Engineer: Which surface does this minibinder cover? The target is a bacterial cyclophilin-like domain-containing protein.

Target sequence: MLAAAAAVALATSGAATQSANAAPDSSADSPSRKLSGKKIEVHVGTKSFVVDLYDNPTADDLLQRLPLTLKSTNYPGYDEKIIRLEQPLSMQGAPPGDDPRIPEVGYYHPGQWIALYYGHIGYWQGKVPLGRIHASVSDIGAIPEDAPVRIVGLSTVRQQ

Starting binder: MSRRRRKERILERIRDYLEDLYRRAERGEYYFPYDDKEPEYALDYIRGGLFAIQDIDYLSDNEVRMLARFLRKQGQSDLADELLRLFLGQ

Structure prediction before any mutation:
């Protein structure tokens, strides 16, 4: 019964059928993408990227868990590098889904992973934007399979 | 039967199928012959599919195509074809 995400999804399926006819809408002006003023750094393989975190409960939850030591993997068929988490992030107040920006850092709830997006993904339910990443798409795309990942808060560093 | 009710029925059939696959995977009875990483990606697709079909009104074209592709890989081509026809007009 780990499948809490899947089981939880099944338990809510009936209620979800009553949702409004809202089209997928992921814009730069979405409430989930307001900048928080907080930063993190993602060390992946030999590279480091600064991320400006958005002001939403999912991004806040990530920040509270730092530092993290994890691993990056490619995901065949999609232009994203994923970093699987041991525990899901909060979905409090999250929109039904998101259409990721490029480049960007996001969360995918059904997969329980953080993603670094380097190409077009499209709208997917369960996606939540986490932060604006300071990296080129080519730098993200060049991250090798199984690259070690360390994520740290920069709030302790920003005071310098 | 209305188009919406046909859509709801096909999603119910897909949900039942995906739930069965998930339970089989929990029991170690799920086999993917295509790729040594395919079992983990299959679980991602199952969880993503179950999450996506909770609300017919939010189901995107990307999600419909992902489900159809996955269903075909599982030998459920009739279900995949009906899904594509009802949601994407194919």
């Amino acid at each position: 019964m780990l499948a809490a995400a899947a089981a939880v999804a099944l338990a809510t399926s009936g209620a979800a059928t009553q949702s409004a006819n809202a089209a997928p809408d992921s814009s730069a002006d979405s409430p989930s993408r307001k900048l928080s003023g907080k930063k993190i750094e993602v060390h992946v393989g030999t590279k480091s990227f600064v991320v400006d975190l958005y002001d939403n409960p999912t991004a806040d939850d990530l920040l509270q868990r730092l530092p993290l030591t994890l691993k990056s993997t490619n995901y065949p068929g999609y232009d994203e590098k994923i970093i699987r988490l041991e525990q899901p992030l909060s979905m409090q107040g999250a929109p039904p889904g998101d259409d990721p920006r490029i480049p960007e850092v996001g969360y995918y709830h059904p997969g329980q992973w953080i993603a670094l997006y380097y190409g077009h993904i499209g709208y997917w339910q369960g996606k939540v934007p986490l932060g604006r990443i300071h990296a080129s798409v080519s730098d993200i795309g060049a991250i090798p399979e199984d690259a070690p990942v360390r994520i740290v808060g920069l709030s302790t560093v920003r005071q310098q | 039967m209305s188009r919406r009710r046909r859509k709801e029925r096909i999603l119910e059939r897909i949900r039942d199928y995906l739930e069965d696959l998930y339970r089989r995977a929990e029991r170690g009875e799920y086999y993917f012959p295509y790729d040594d990483k395919e079992p983990e990606y299959a679980l991602d697709y199952i969880r993503g599919g179950l999450f996506a079909i909770q609300d017919i009104d939010y189901l995107s074209d990307n999600e419909v195509r992902m489900l159809a592709r996955f269903l075909r890989k599982q030998g459920q081509s009739d279900l995949a074809d009906e899904l594509l026809r009802l949601f994407l007009g194919q």

Analyst: It covers a patch made largely of loops. The binder's second helix runs past the target's Tyr75, Pro76, Arg84 and Pro110, while the following loop and third helix meet the target's Tyr123, Trp124 and Gln125. All structures and binding effects here are model predictions, not experimental findings.

Engineer: Call the best binder so far the template. What happens if it takes Q54L, Y58R, L59V and E63Q?

Analyst: The binder's Gln54 has no steady contact and Leu59 grazes the target's Gln125. Tyr58 lies against the target's Pro96 and Gln125, and Glu63 against its Trp124 and Gln125; both hydrogen-bond to Gln125. Predicted affinity is much lower. The binder shifts, Arg58 stops packing against Gln125, and Gln63 loses the hydrogen bonds, a plausible cause, though four changes share the blame.

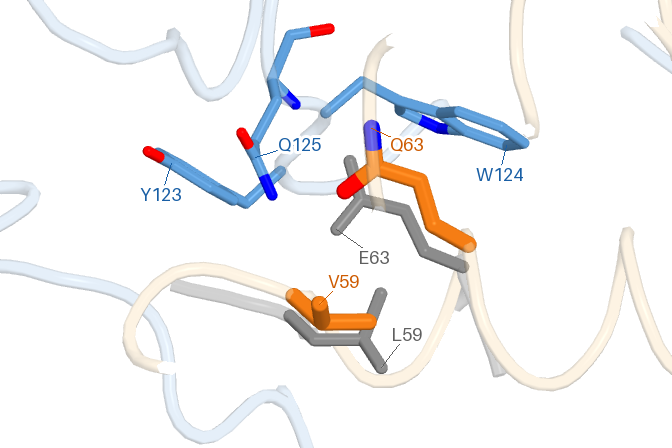
E63Q and L59V near target Trp124 and Gln125, with old side chains gray, new ones orange and target residues blue. Throughout, dashed lines are the polar contacts of just the one model drawn; a bond that most other predictions lack is treated as absent in the text.

Engineer: How about K37Y, Y41L, E63Q and M66L?

Analyst: The binder's Lys37 forms a salt bridge with the target's Glu145, Tyr41 rests on its Tyr75 and Pro76, and Met66 joins Glu63 on its Trp124. The predicted effect is negative. In a shifted pose both leucines keep the packing, but Tyr37 loses the salt bridge and Gln63 no longer bonds to Gln125's backbone. Those polar losses probably matter.

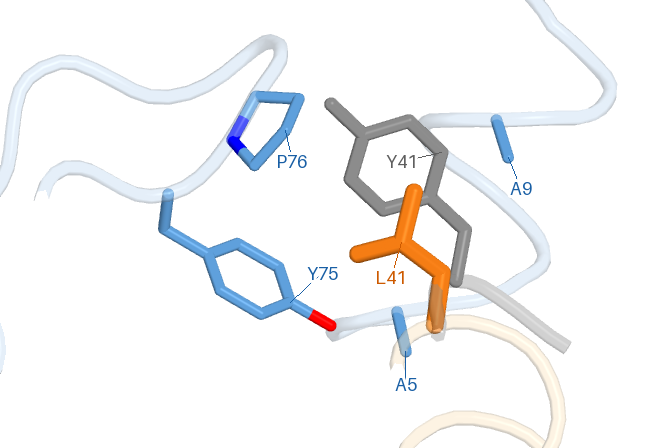
Y41L beside target Tyr75 and Pro76, with the old binder overlaid on the new pose.

Engineer: And E40V with G48P?

Analyst: Both are in the second helix, where Glu40 pairs with the target's Arg84 and Gly48 skims its Tyr108 and Pro110. This mutant is predicted to impair binding severely, and no reliable pose emerges. Valine cannot make the salt bridge, and proline tends to break a helix; either could be responsible.

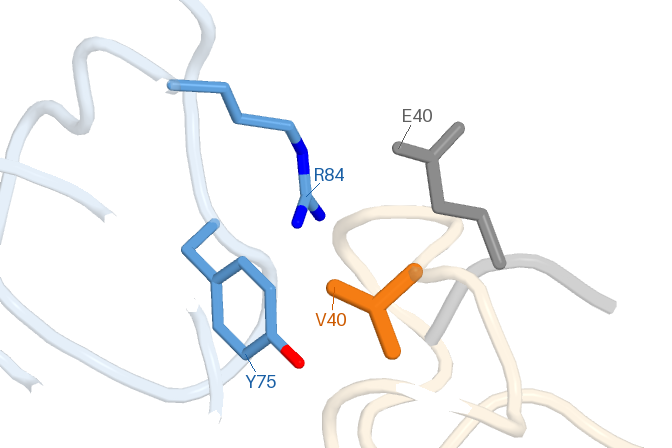
E40V near target Tyr75 and Arg84, overlaid on the template's pose.

Engineer: What do E19M and S60Q do?

Analyst: Glu19, in the first helix, has no regular target contact, while the loop residue Ser60 hydrogen-bonds to the backbone of the target's Tyr123. Predicted affinity is far lower, with the binder's placement uncertain. Glutamine may be too long to replace serine so close to the target's backbone.

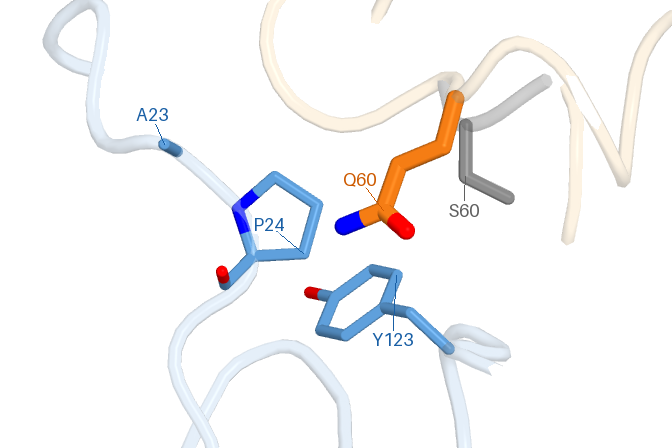
S60Q near target Tyr123, overlaid on the template's pose.

Engineer: Suppose we combine E40D, Y41W, Q54V and M66L.

Analyst: Gln54 is free of the target, but Glu40, Tyr41 and Met66 touch its Arg84, Tyr75–Pro76 pair and Trp124, respectively. The predicted effect is strongly negative, and the complex has no dependable arrangement. Aspartate keeps the charge but may fall short of Arg84, and tryptophan may crowd its neighbours.

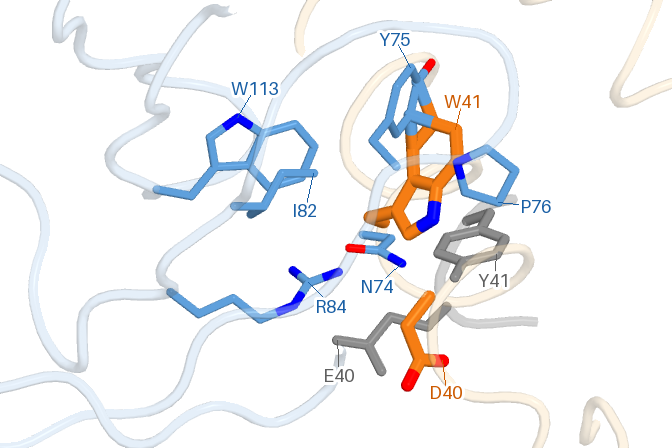
Y41W and E40D near target Tyr75, Pro76 and Arg84.

Engineer: How does L50I with E63F fare?

Analyst: Leu50, in the second helix, makes no lasting target contact; Glu63 hydrogen-bonds to both the backbone and side chain of the target's Gln125. The pair is predicted to impair binding greatly, leaving no trustworthy pose. Phenylalanine can make neither bond, which seems the likelier cause.

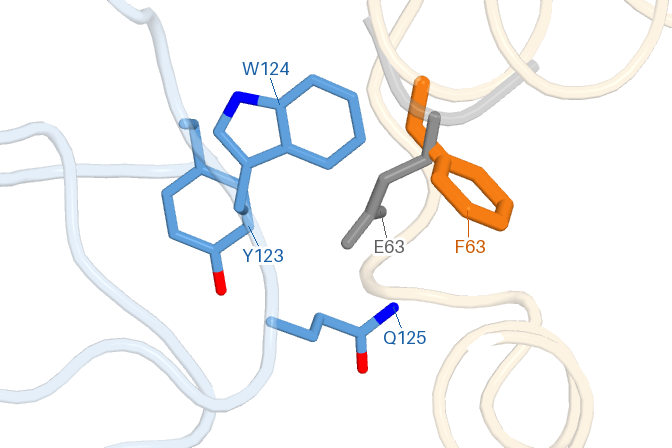
E63F near target Trp124 and Gln125, overlaid on the template's pose.

Engineer: What about F51M and N62D?

Analyst: The binder's Phe51 sits against the target's Pro110, Gln125 and Gly126, and Asn62 against its Trp124. Predicted affinity is much lower, and the docking is unresolved. Flexible methionine may fill that spot less well than a flat ring, or a new charge beside Trp124 may be costly.

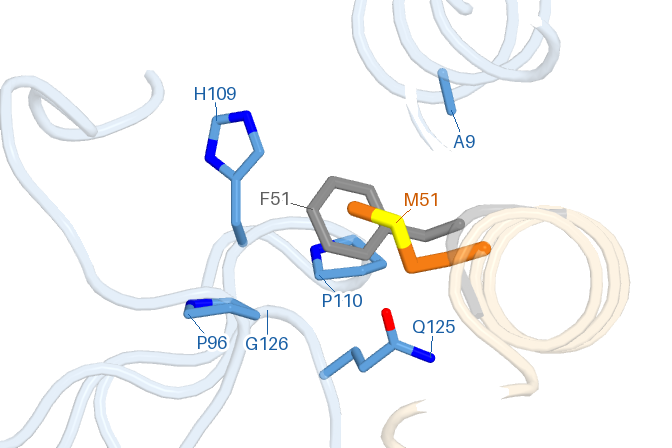
F51M near target Pro110, Gln125 and Gly126, overlaid on the template's pose.

Engineer: And D44P with F51I?

Analyst: Besides Phe51's ring, this replaces Asp44, which forms a salt bridge with the target's Arg84, hydrogen-bonds to its Tyr75 and touches its Trp113. The predicted effect is heavily negative, with no convincing pose. Proline removes the acid and probably distorts the second helix, so isoleucine's share is unclear.

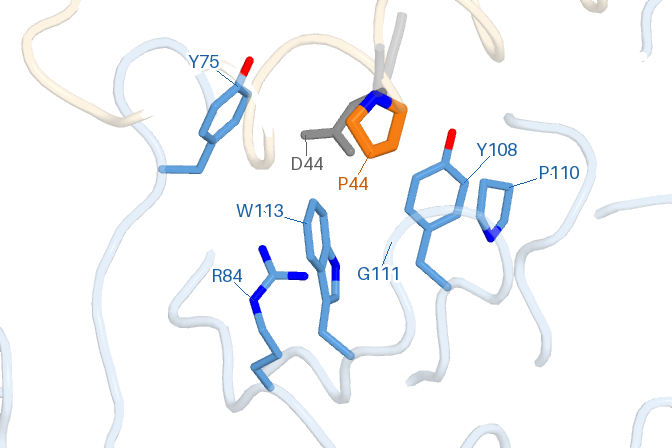
D44P near target Tyr75, Arg84 and Trp113.

Engineer: What comes of Q54H and S60I?

Analyst: Gln54 has no stable target partner, whereas Ser60 bonds to the backbone of the target's Tyr123. This mutant is predicted to impair binding sharply and cannot be placed with confidence. As with glutamine, a larger residue at 60 may not fit, and isoleucine also lacks a hydrogen-bonding side chain.

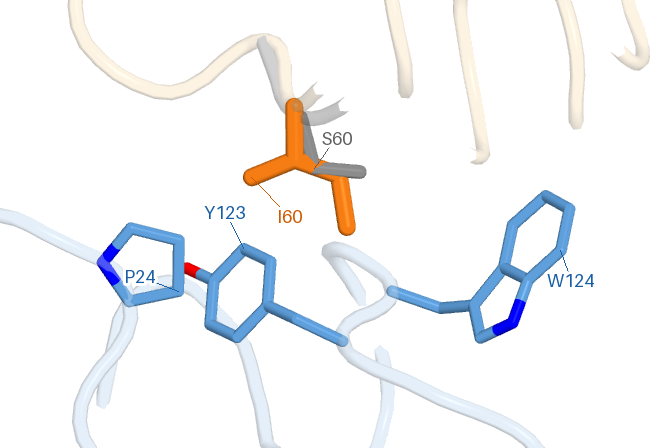
S60I near target Tyr123 and Trp124, overlaid on the template's pose.

Engineer: How about Y31K, Y45T, F51Y and Y58R?

Analyst: The loop residue Tyr31 has no steady target contact, and Tyr45 brushes the target's Tyr75 and Tyr78. Phe51 covers its Pro110, Gln125 and Gly126, and Tyr58 its Pro96 and Gln125. Predicted affinity is higher, so all four changes enter the template. Tyr51 keeps the ring's contacts, and Arg58 retains Pro96 and the backbone hydrogen bond to Gln125. The pose shifts and Asp44 loses its bond to Tyr75. These contacts don't explain the gain, and no single change can claim it.

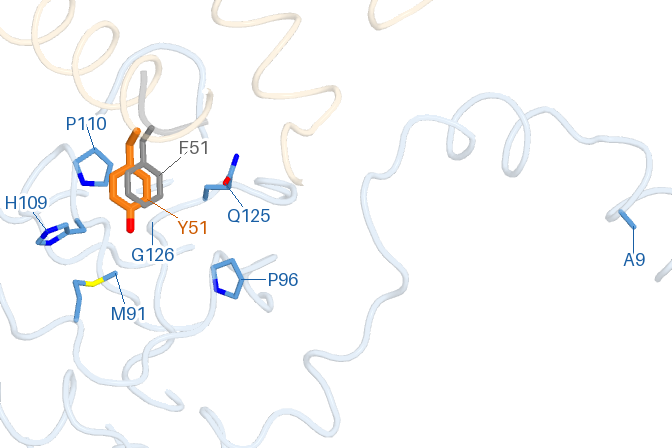
F51Y near target Pro110, Gln125 and Gly126.

Engineer: On that template, what do Y17F and E63Q do?

Analyst: Tyr17, in the first helix, has no regular target contact; Glu63 still grips the target's Trp124 and Gln125. The predicted effect is strongly negative. The binder moves, and Gln63 keeps one hydrogen bond to Gln125 but loses the backbone bond and the packing there. Glutamine swaps an accepting oxygen for a donating NH2, which likely suits this site poorly, although Y17F could affect the fold.

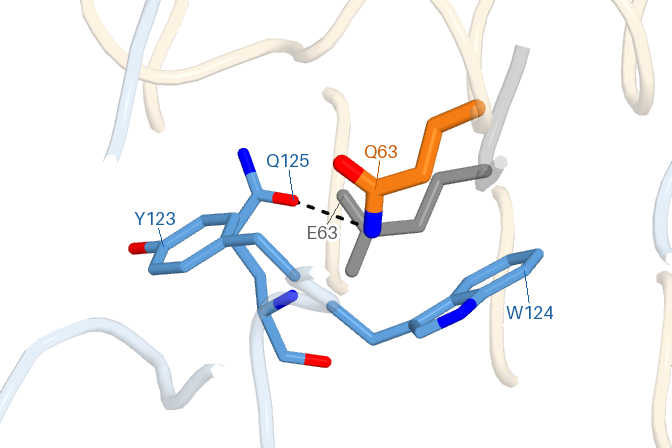
E63Q near target Tyr123, Trp124 and Gln125.

Engineer: What if we make E40V, D44G, R47T and Y51N?

Analyst: These line the second helix. Glu40 and Asp44 pair with the target's Arg84. Arg47, close to that like charge, hydrogen-bonds to the backbone of the target's Pro110, which Tyr51 also covers. Predicted affinity is far lower, and no credible pose remains. Removing both acids and the ring presumably strips away too much of the binding face.

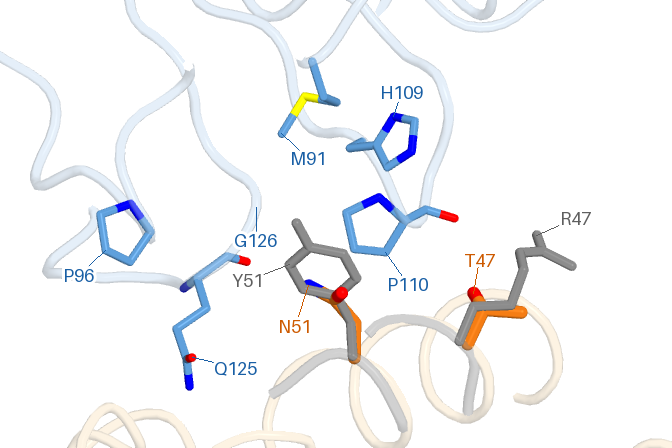
Y51N and R47T near target Pro110, Gln125 and Gly126, overlaid on the template's pose.

Engineer: And Y41I with R47W?

Analyst: Tyr41 rests on the target's Tyr75 and Pro76 and now hydrogen-bonds to its Asn74 backbone; Arg47 bonds to its Pro110. Predicted affinity is about the same, so the template stays. In a shifted pose, both hydrogen bonds go, but Ile41 keeps the packing, Trp47 touches the target's Ala6, Leu10 and Pro110, and Asp44 regains its bond to Tyr75. With the like charge near Arg84 also gone, gains may balance losses.

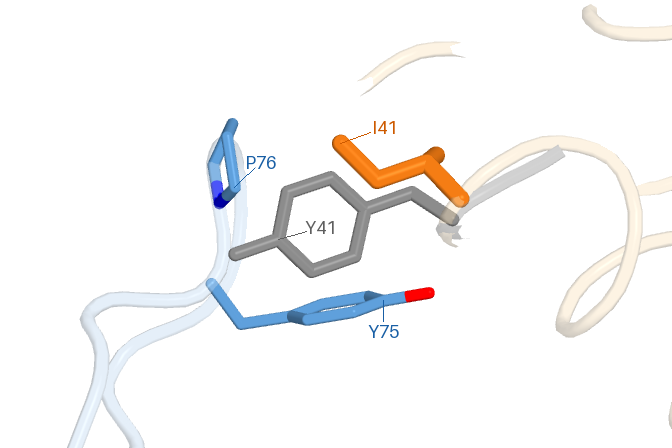
Y41I beside target Tyr75 and Pro76, with the old binder overlaid on the new pose.

Engineer: What is the effect of S60L and N62M?

Analyst: Ser60 bonds to the backbone of the target's Tyr123, and Asn62 leans on its Trp124. The changes are predicted to impair binding substantially. Leu60 packs against Tyr123 without the hydrogen bond, and Met62 reaches the target's Leu10 as well as Trp124, but the binder shifts and Glu63 comes off Trp124. The added hydrophobic bulk seems to displace a better fit.

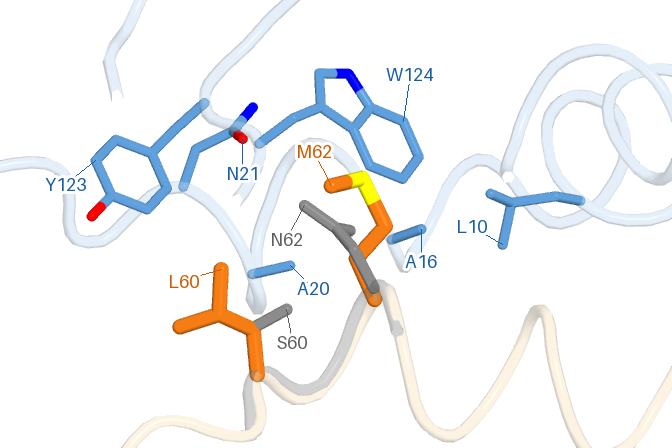
N62M and S60L near target Leu10, Tyr123 and Trp124, with the old binder overlaid on the new pose.

Engineer: How do P39S and L59V fare?

Analyst: Pro39, in the second helix, has no steady target contact, and the loop's Leu59 only grazes the target's Gln125. The predicted effect is positive, and both changes join the template. The pose shifts, yet neither residue gains a contact. Perhaps the helix or loop settles differently, but the contacts leave the reason open.

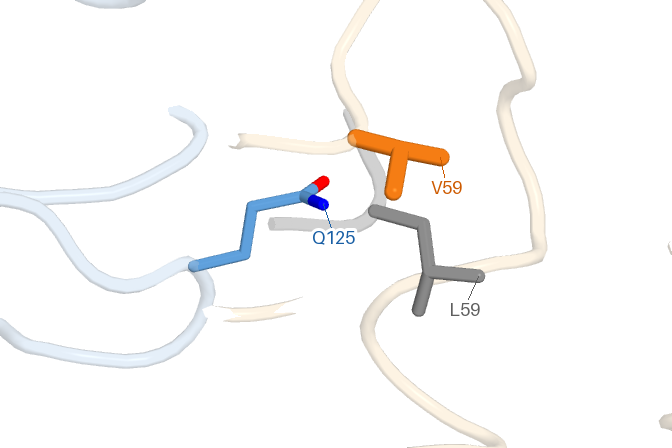
L59V beside target Gln125.

Engineer: What about Y41W, D44Y, A52L and V59L?

Analyst: Tyr41 meets the target's Asn74, Tyr75 and Pro76, and Asp44 its Arg84 and Trp113. Ala52 makes a backbone hydrogen bond to the target's Gln125, which Val59 skims. Predicted affinity is much lower, and the pose is undetermined. Every change adds bulk and one removes a salt bridge, so crowding and lost charge are both plausible.

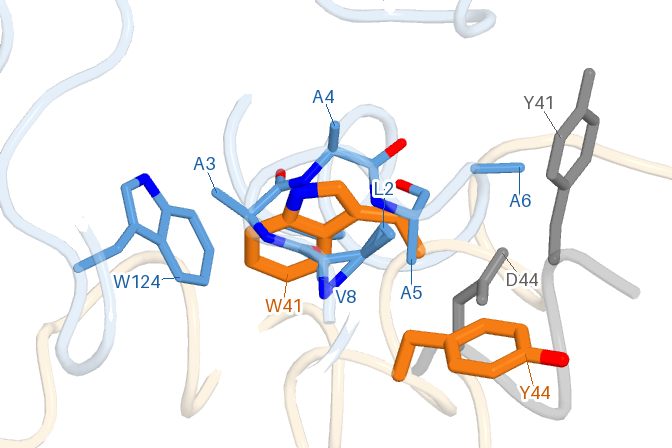
D44Y and Y41W with target Leu2 to Ala6, Val8 and Trp124, overlaid on the template's pose.

Engineer: And Y41R, T45F, E63Q and M66A?

Analyst: Thr45 has no regular contact, Tyr41 holds the target's Asn74 to Pro76, Glu63 bonds to its Gln125, and Met66 touches its Trp124. This mutant is predicted to impair binding. As the binder shifts, Phe45 finds the target's Ala4, Lys37 gains a salt bridge to its Asp146, and Ala66 still touches Trp124. However, Arg41 loses the bond to Asn74 and Gln63 loses its hold on Gln125, which probably outweighs the gains.

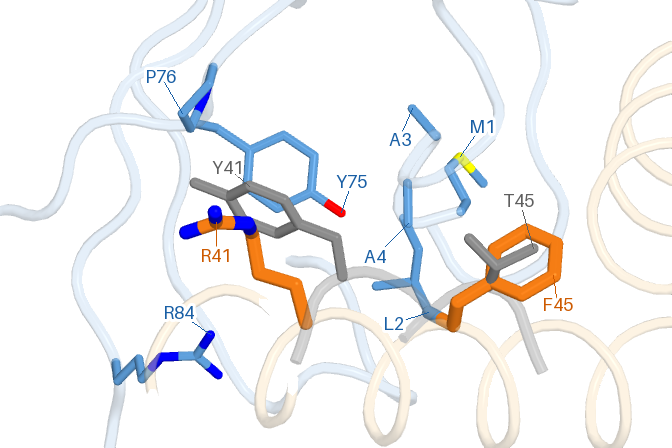
Y41R and T45F near target Ala4, Tyr75, Pro76 and Arg84.

Engineer: What happens with E40Y, R58Y, D61F and M66I?

Analyst: Glu40 pairs with the target's Arg84, Arg58 meets its Pro96 and Gln125, and Met66 its Trp124; Asp61, in the third helix, has no steady partner. The predicted effect is strongly negative, without a reliable pose. The starting binder docks with tyrosine at 58, so the lost acid at 40 is a likelier suspect, though it isn't isolated.

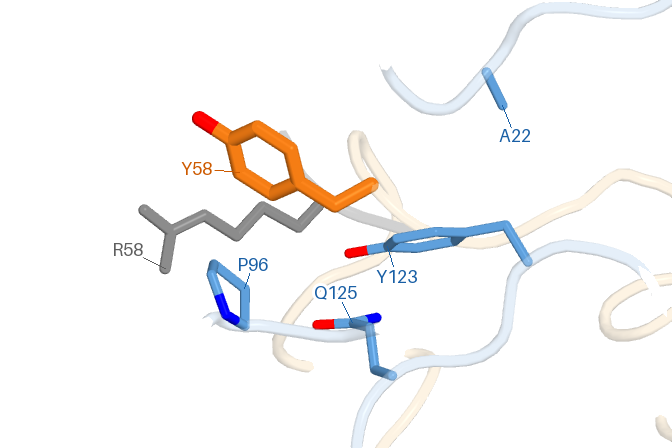
R58Y near target Pro96, Tyr123 and Gln125, overlaid on the template's pose.

Engineer: Which design comes out best overall?

Analyst: The template carrying Y31K, P39S, Y45T, F51Y, Y58R and L59V. Its predicted affinity is far higher than the starting binder's, and its interface is modelled with confidence.

Final binder: MSRRRRKERILERIRDYLEDLYRRAERGEYKFPYDDKESEYALDTIRGGLYAIQDIDRVSDNEVRMLARFLRKQGQSDLADELLRLFLGQ

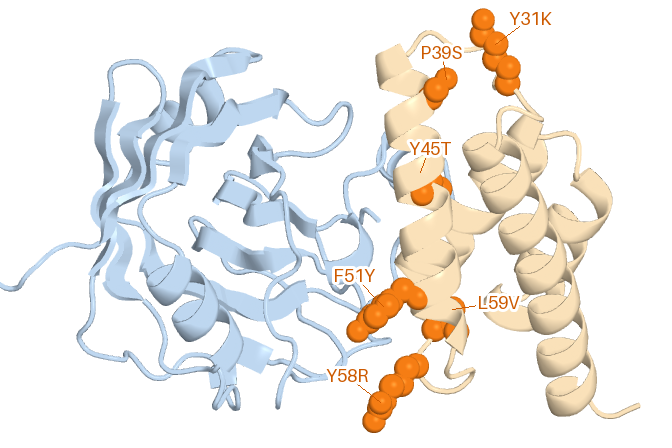
The final complex, with the target pale blue, the binder pale orange and side chains that differ from the start as orange spheres.

Engineer: So what does this target want from a binder?

Analyst: The predictions favor two anchoring regions, with the caution that every mutant combines changes. Along the second helix, they favor acidic Glu40 and Asp44 facing the target's Arg84, Lys37 facing its Glu145, and an aromatic ring at 51 over its Pro110, Gln125 and Gly126. Positions 41 and 47 look more adaptable, since isoleucine and tryptophan together are tolerated there.

At the target's Tyr123 to Gln125, they favor Glu63 hydrogen-bonding to Gln125, supported by backbone bonds from Ala52 and Arg58. Small Ser60 nestles against Tyr123 in the final design, while Asn62 bonds to that residue's backbone and joins Met66 on Trp124.

They argue against replacing Glu63, even with glutamine, enlarging Ser60, disturbing the acids at 40 and 44, or adding proline in the middle of the second helix.